# Design review: a helical minibinder against ribosomal protein bL9

The starting design was a 90-residue helical minibinder, modelled with its first helix lying across strands and loops of the target, large ribosomal subunit protein bL9.

Target sequence: MAQAILLQDHDELGERGAVIDVSPGYLRNYLVPRKLAQPATPAAIADSERRRQAAERAAEEAAAKAEETAALLRKTVLTISHQAGDDGRLFGSVTSQEIADAVRQARGVRLDKRRVLLPEPIKTTGTHMVTVEVVDGVTADIKTIVTPQA

Starting sequence: SKVRKFQNMLEIFISKLMEQARADGDRRAQAALSRLLKAAKSERARSRRYLEEVLMEAAETFKEMRRRSGGGGDEELERELEELLRMMKQ

Predicted complex (target, then binder):
């Protein structure tokens, strides 16, 4: 078996940059000529490890920052005015875009509307808990008060 | 729109499970849930059958997490799972 580093994602062998064990013939006669992998020299392995560690550290920092943002949003109260009837039903609805805009105005946090996980548009006045995703796997439920507009 | 509502609720459920798995220090669950969240966000997630498969794997992961952690703090997640399972039968 010979060690190699993948130069591109491969369905069976792994992700780009992974160190894999393959037969020497397969590496020499198929993977290398097609630029799918390179021999795992000590320098190539060291470089791959440095990139992996840098990526891991960056991910940890991003997650920590995302948790701080989520904590801020969890204590945030959004107030949105919307036309409503006497029974508390809205003429129209509050959408994910409106929630994202309100979050940006209240806290300067920029969220893509797809990060506002709103299964149905809000169609009534009152207090609603709205889930937003700061990054994958980090969410905040934001208290959102929809008030009637005269 | 029923498929999109299901997808959104599934994303919420998986994300909250990921938060619980981090709090529990459950790295196996974290890895599994990260893959499932990506699956729930993918273009294949327009298929109801695909989303149901993702839900069933997320439910199994939740069960394993409860077993490993002793079950604390799961009441809200239980309700969310029950709602998703009800929607799946529609």
């Amino acid at each position: 078996m010979a060690q190699a580093i993948l130069l591109q994602d491969h369905d069976e062998l792994g992700e780009r940059g992974a160190v894999i064990d393959v037969s020497p013939g397969y590496l020499r006669n198929y993977l290398v000529p097609r630029k799918l992998a390179q021999p795992a020299t000590p320098a190539a392995i060291a470089d791959s490890e440095r990139r992996r560690q840098a990526a891991e550290r960056a991910a940890e920092e991003a997650a920590a920052k995302a948790e701080e943002t989520a904590a801020l949003l969890r204590k945030t109260v959004l107030t949105i005015s919307h036309q409503a009837g006497d029974d508390g039903r809205l003429f129209g609805s509050v959408t994910s875009q409106e929630i994202a805009d309100a979050v940006r105005q209240a806290r300067g946090v920029r969220l893509d509307k797809r990060r506002v996980l709103l299964p149905e548009p809000i169609k009534t006045t009152g207090t609603h808990m709205v889930t937003v995703e700061v990054v994958d796997g980090v969410t905040a439920d934001i208290k959102t008060i929809v008030t009637p507009q005269a | 729109s029923k498929v999109r509502k299901f997808q959104n609720m599934l994303e919420i459920f998986i994300s909250k499970l990921m938060e619980q798995a981090r709090a529990d220090g459950d790295r196996r669950a974290q890895a599994a849930l990260s893959r499932l969240l990506k699956a729930a966000k993918s273009e294949r997630a327009r298929s109801r059958r695909y989303l149901e498969e993702v839900l069933m794997e997320a439910a199994e992961t939740f069960k394993e997490m409860r077993r490993r952690s002793g079950g604390g703090g799961d009441e809200e997640l239980e309700r969310e799972l029950e709602e998703l399972l009800r929607m799946m039968k529609q």

On binder helix 1, K5, N8, M9 and I12 gathered around target P119, while S15, K16, M18, E19 and R22 met the target's E133 to D141 stretch. Helix 2 added L37 against target D136 and K41 against target E133.

Every structure and effect reported here was computed rather than measured. Each round altered the baseline, meaning the best design up to that point.

## Round 1: R22L

Binder R22, on helix 1, formed a salt bridge with target E67 and a hydrogen bond to the backbone of target G137. The predicted consequence of R22L for complex formation was a large loss. The variant could not be placed reliably, probably because leucine can supply neither polar interaction.

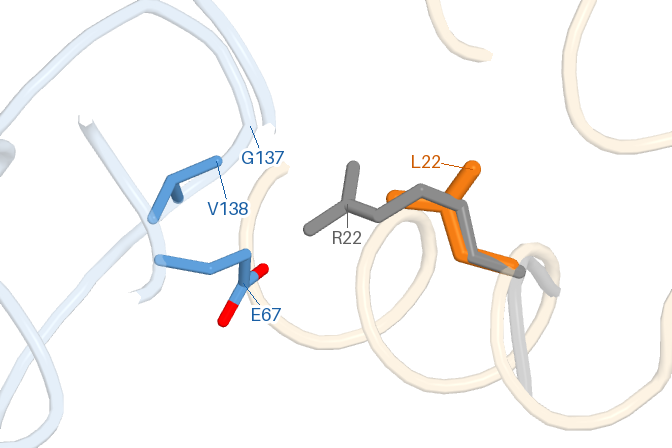
R22L overlaid on the baseline pose near target E67, G137 and V138, with the old side chain gray, the new one orange and target residues blue. Only one of the repeated predictions is pictured each time, with dashes for its possible hydrogen bonds; the text follows the consensus of the predictions, so the two can differ.

## Round 2: I12S and K16V

On helix 1, I12 rested against target L117, P119 and T131, and K16 paired with target D141. Judged against the baseline, I12S with K16V gave greatly diminished predicted binding. No dependable complex emerged. Lost hydrophobic bulk, lost charge or both could have been responsible.

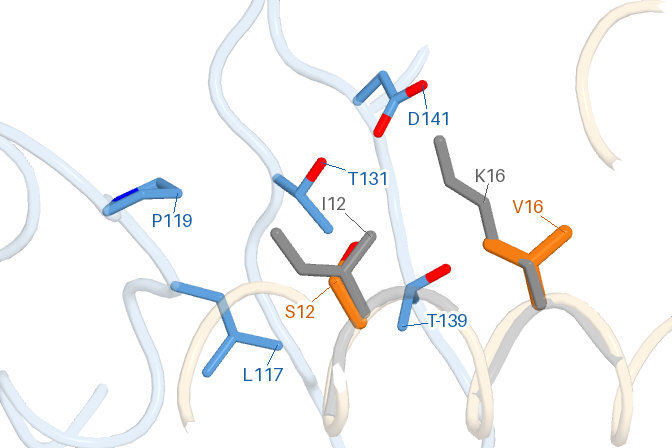
I12S and K16V overlaid on the baseline pose near target L117, P119, T131 and D141.

## Round 3: K5V and K16N

Binder K5 lay along target P119 and formed a salt bridge with target E120, as K16 did with target D141. The variant carrying K5V and K16N was predicted to associate far less readily than the baseline. Its placement was uncertain. Removing positive charges from an acidic surface plausibly hurt, though neither change was tested alone.

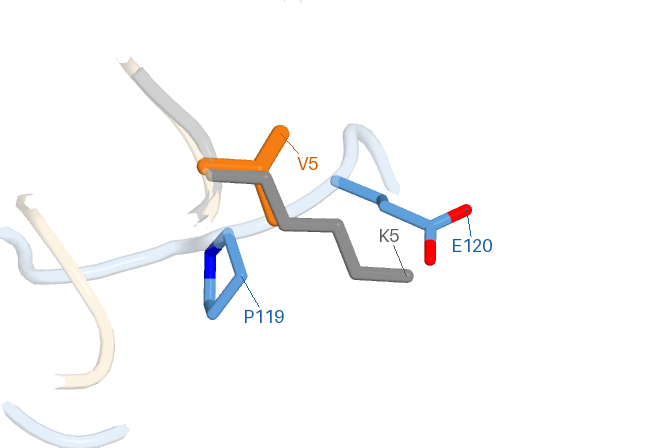
K5V overlaid on the baseline pose beside target P119 and E120.

## Round 4: N8W

N8W put tryptophan in place of a helix 1 asparagine that touched target P119. It appeared highly detrimental to modelled binding. No convincing arrangement was found, suggesting that the indole ring was too bulky to fit against this target loop.

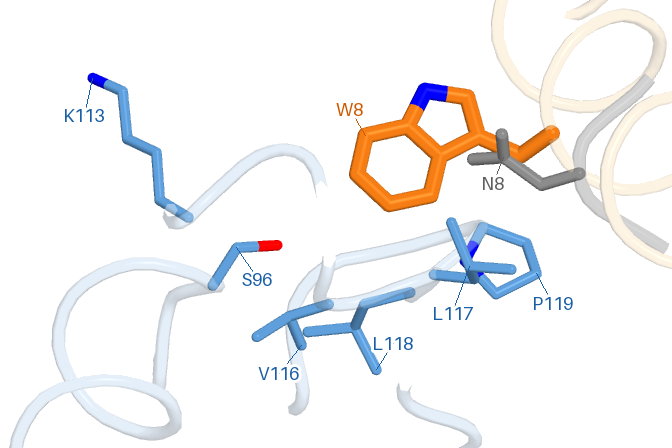
N8W with target V116, L117, L118 and P119.

## Round 5: I12L

I12L exchanged the binder isoleucine contacting target L117, P119 and T131 for its isomer. The computed result was a large loss in complex formation, with no reliable binding geometry. Since size and hydrophobicity hardly changed, the fit probably depended on isoleucine's branching close to the backbone.

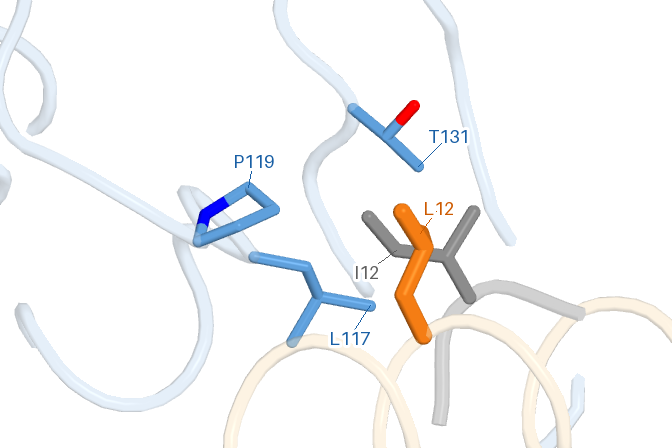
I12L with target L117, P119 and T131.

## Round 6: E19M and A31R

Binder E19 hydrogen-bonded to the side chain and backbone of target T139, while A31, on helix 2, had no consistent partner. Together, E19M and A31R improved predicted binding, and the variant became the baseline.

M19 packed against target V138 and T139, and R31 formed a salt bridge with target E56 despite lying near target R52. Nonpolar cover for the strand and the added charge pair could each have helped.

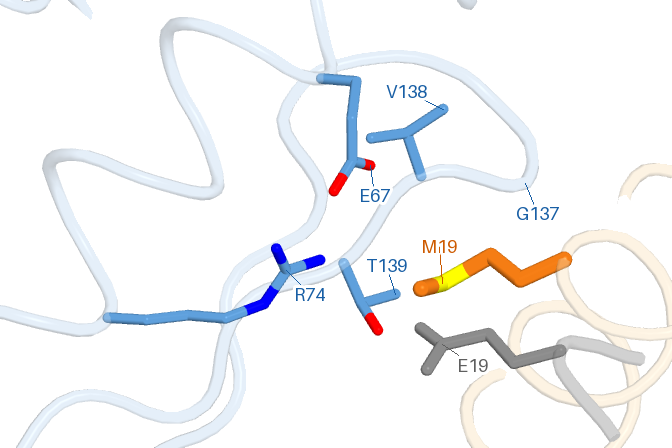
E19M with target E67, R74, V138 and T139.

## Round 7: R31E

R31E reversed the charge of the binder arginine newly paired with target E56. The variant was expected to associate less readily than the baseline, so R31 stayed. Glutamate found no lasting partner, even in target R52, which suggested that the bridge to E56 was useful.

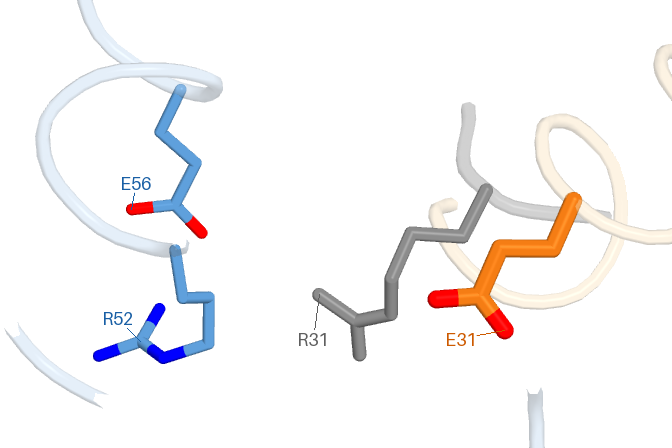
R31E with target R52 and E56.

## Round 8: M18D

Binder M18, on helix 1, lay against target G137. M18D appeared severely detrimental to predicted binding and left no trustworthy complex. Glycine exposes backbone that methionine can cover, whereas a short aspartate would probably lose that contact and be repelled by target D136.

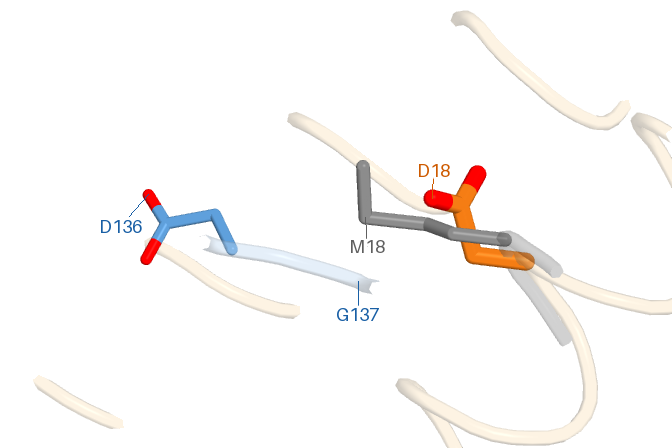
M18D with target D136 and G137.

## Round 9: I12Y and L37H

Binder I12 sat against target L117, P119 and T131, and L37, on helix 2, against target D136. For complex formation, I12Y with L37H meant a large predicted loss. The binder had no clear position. Given the sensitivity of position 12, tyrosine was a plausible cause, but histidine may also have contributed.

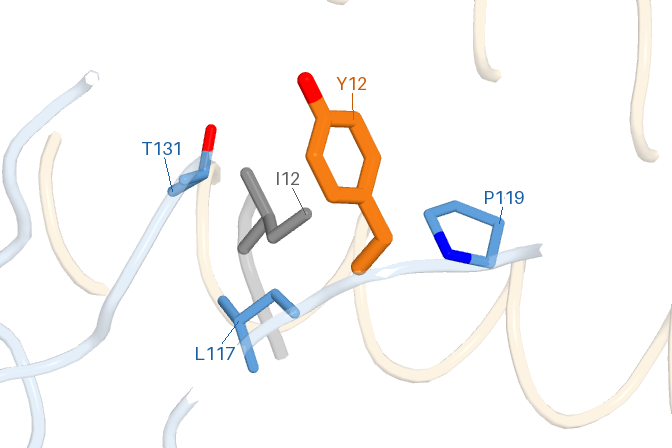
I12Y with target L117, P119 and T131.

## Round 10: Q30L

Binder Q30, on helix 2, only grazed target E60. Relative to the baseline, Q30L conferred improved modelled binding and was carried forward.

Leucine was just as marginal a contact, although binder R22 gained a salt bridge with target E60. The contacts at position 30 did not explain the gain; leucine may have steadied the helix or shifted its neighbours.

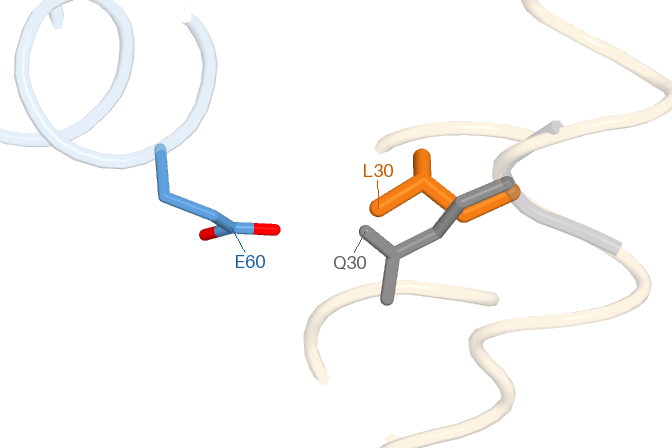
Q30L with target E60.

## Round 11: M18Y and R44H

Binder M18 covered target G137, and R44, in a binder loop, formed a salt bridge with target D11. With M18Y and R44H, the design was predicted to associate far less readily and could not be positioned with confidence. A rigid ring might have crowded the glycine, but its effect could not be separated from that of removing the arginine.

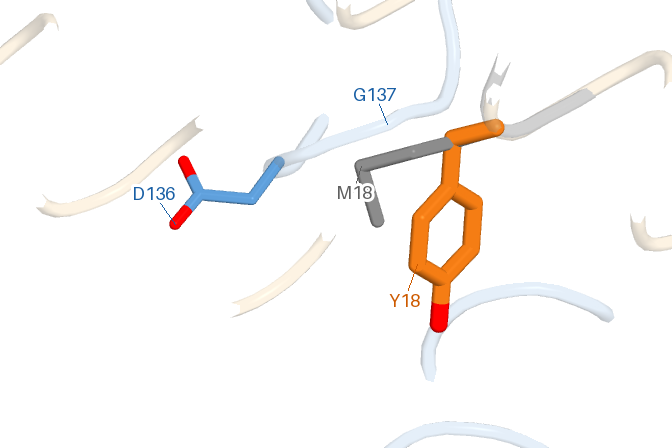
M18Y overlaid on the baseline pose near target D136 and G137.

## Round 12: I12Y and S15L

In this baseline, binder I12 touched target L117 and T131, and S15 hydrogen-bonded to target E133. I12Y with S15L appeared strongly detrimental to computed binding. No credible interface remained to inspect. Enlarging side chains one helical turn apart may have held helix 1 away from the target strand.

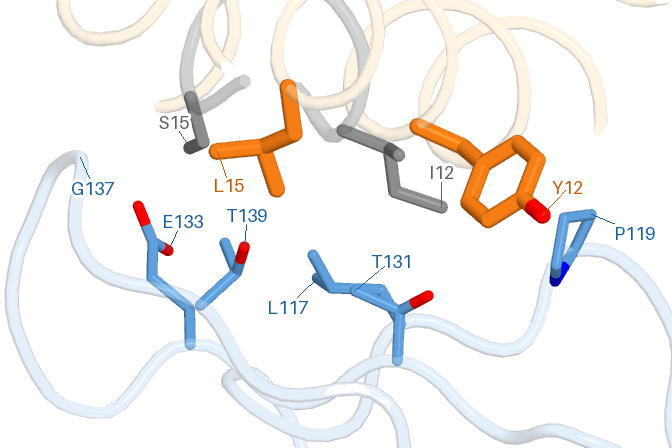
S15L and I12Y with target L117, T131, E133 and G137.

## Round 13: E11S

E11S removed a negative charge on helix 1 that sat close to another, target E133. The predicted effect on complex formation was a loss, and E11 was retained.

Serine made no persistent contact, while binder K41 gained a salt bridge with target D136. These contacts did not account for the result, since relieving repulsion would ordinarily help. Serine's weaker preference for helices was one possible cause.

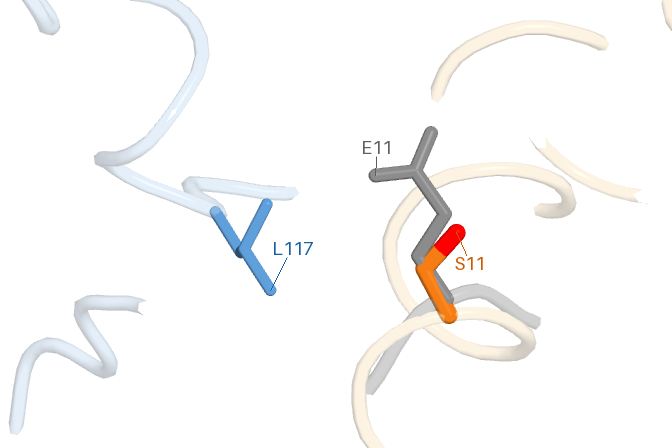
E11S with target L117.

## Round 14: N8I

Binder N8 now touched target P119 and hydrogen-bonded to the backbone of target L118. Judged against the baseline, N8I conferred improved predicted binding and was adopted.

Isoleucine packed across target L117, L118 and P119, and this nonpolar contact probably outweighed the lost hydrogen bond. Elsewhere, binder S15 traded its bond to target E133 for contact with target G137, and binder K41 gained a salt bridge with target D136.

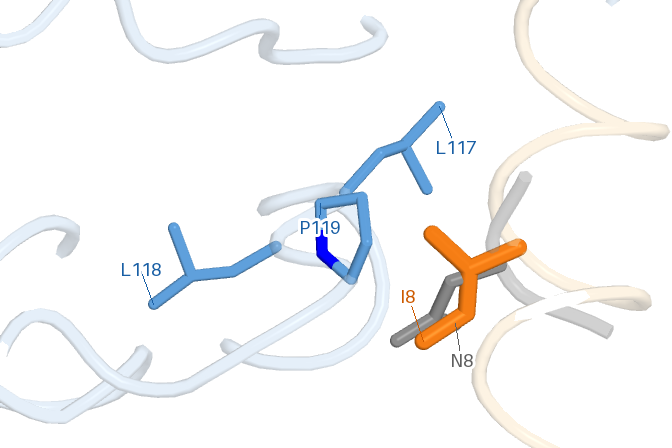
N8I with target L117, L118 and P119.

## Round 15: Q7R

Q7R added a positive charge at a helix 1 position with no regular target contact. The variant was expected to associate about as readily as the baseline and was not kept. Arginine also found no partner, presumably because it lay outside the binding face.

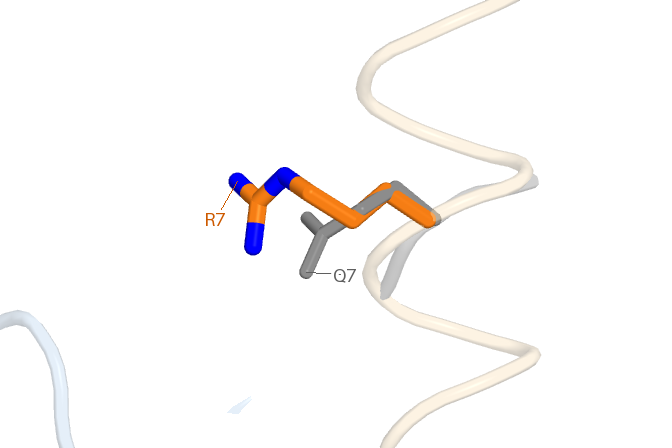
Q7R, with no target residue near enough to draw.

## Round 16: K5R

Binder K5 lay against target P119 and E120, forming a salt bridge with the latter. K5R appeared largely inconsequential for predicted binding, so lysine stayed. Arginine reproduced the same contacts, suggesting that either long, positive side chain could serve.

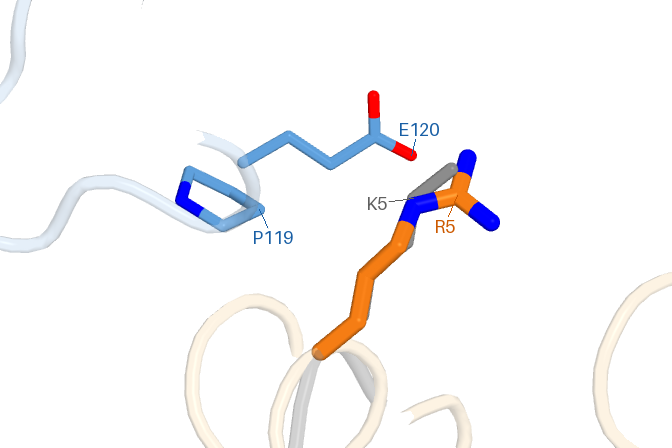
K5R with target P119 and E120.

## Round 17: R44H

Binder R44 both leaned on target D11 and paired with its charge. R44H alone made essentially no difference to modelled complex formation, and the baseline stood. Histidine hydrogen-bonded to the same aspartate, apparently an adequate substitute. This pointed to M18Y as the likelier cause of the loss in round 11, although the baseline had since changed.

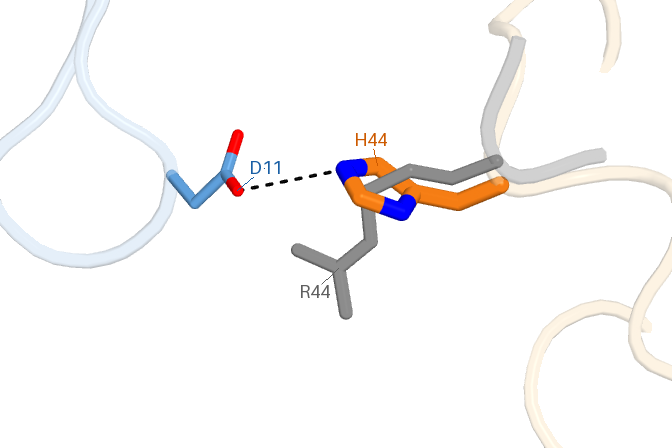
R44H with target D11.

## Round 18: R27K

Binder R27, on helix 2, formed a salt bridge with target E60. Against the baseline, R27K conferred no appreciable change in predicted binding and was not adopted. Lysine only brushed that glutamate, so the bridge probably contributed little.

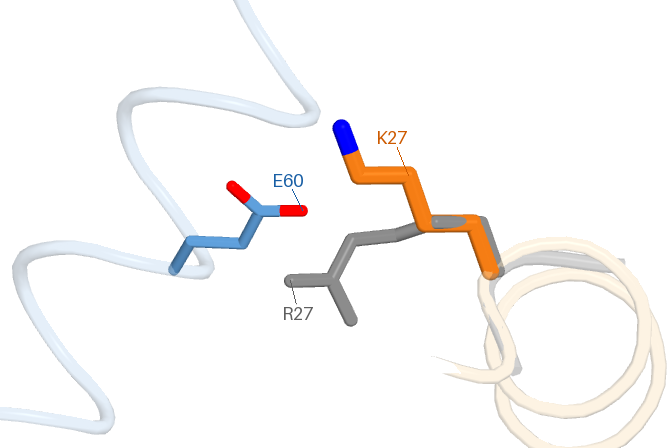
R27K with target E60.

## Round 19: I8L and I12L

Binder I8 spanned target L117, L118 and P119, while I12 met target L117 and T131. The variant with I8L and I12L was predicted to associate far less readily, and both isoleucines stayed.

L8 reached only target P119, whereas L12 kept its partners. Binder S15 regained its hydrogen bond to target E133, but K16 and R44 lost their salt bridges to target D141 and D11. Altered branching may have shifted the whole binder. I12L had been costly alone, so the share due to I8L remained unclear.

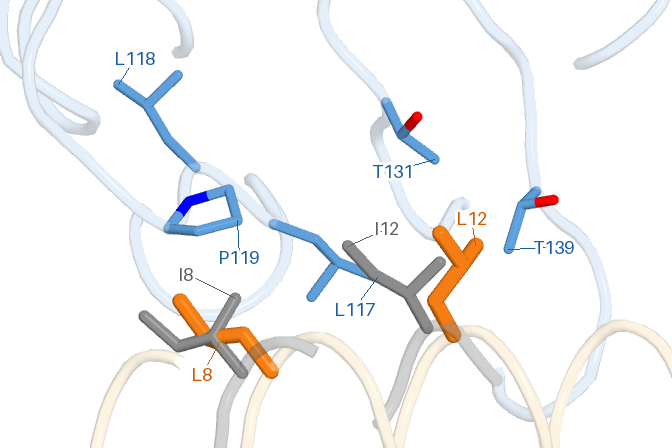
I8L and I12L with target L117, L118, P119 and T131.

## The final design

The best design was the round 14 variant, carrying E19M, A31R, Q30L and N8I. Its predicted binding was far better than that of the start, and its interface was modelled with confidence.

Final sequence: SKVRKFQIMLEIFISKLMMQARADGDRRALRALSRLLKAAKSERARSRRYLEEVLMEAAETFKEMRRRSGGGGDEELERELEELLRMMKQ

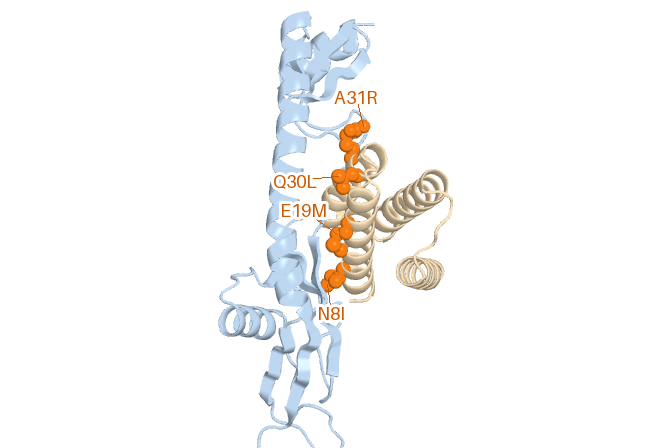
The whole final complex, with the target pale blue, the binder pale orange and side chains that differ from the start as orange spheres.

## What the target wants from a binder

The predictions favored a closely fitted nonpolar face on helix 1. That meant isoleucine at binder positions 8 and 12, against the target's L117 to P119 loop and T131, and methionine at 18, over target G137. Methionine at 19 covered target V138 and T139, although its benefit was never isolated.

Around that face, they favored keeping R22, which reached the backbone of target G137, and positive side chains opposite target acids: R31 at E56, lysine or arginine at position 5 near E120, and K16 at D141. The charges at 5 and 16 were removed only in paired changes, so their individual importance was less certain. Leucine was preferred to glutamine at binder position 30, while positions 7, 27 and 44 tolerated the single substitutions tried.

The predictions argued against tryptophan at binder position 8, any tested replacement at 12, aspartate and probably tyrosine at 18, leucine at 22 and glutamate at 31. They also disfavored serine at 11, even though it removed an apparent charge conflict. On the central face, side-chain shape seemed to matter as much as hydrophobicity.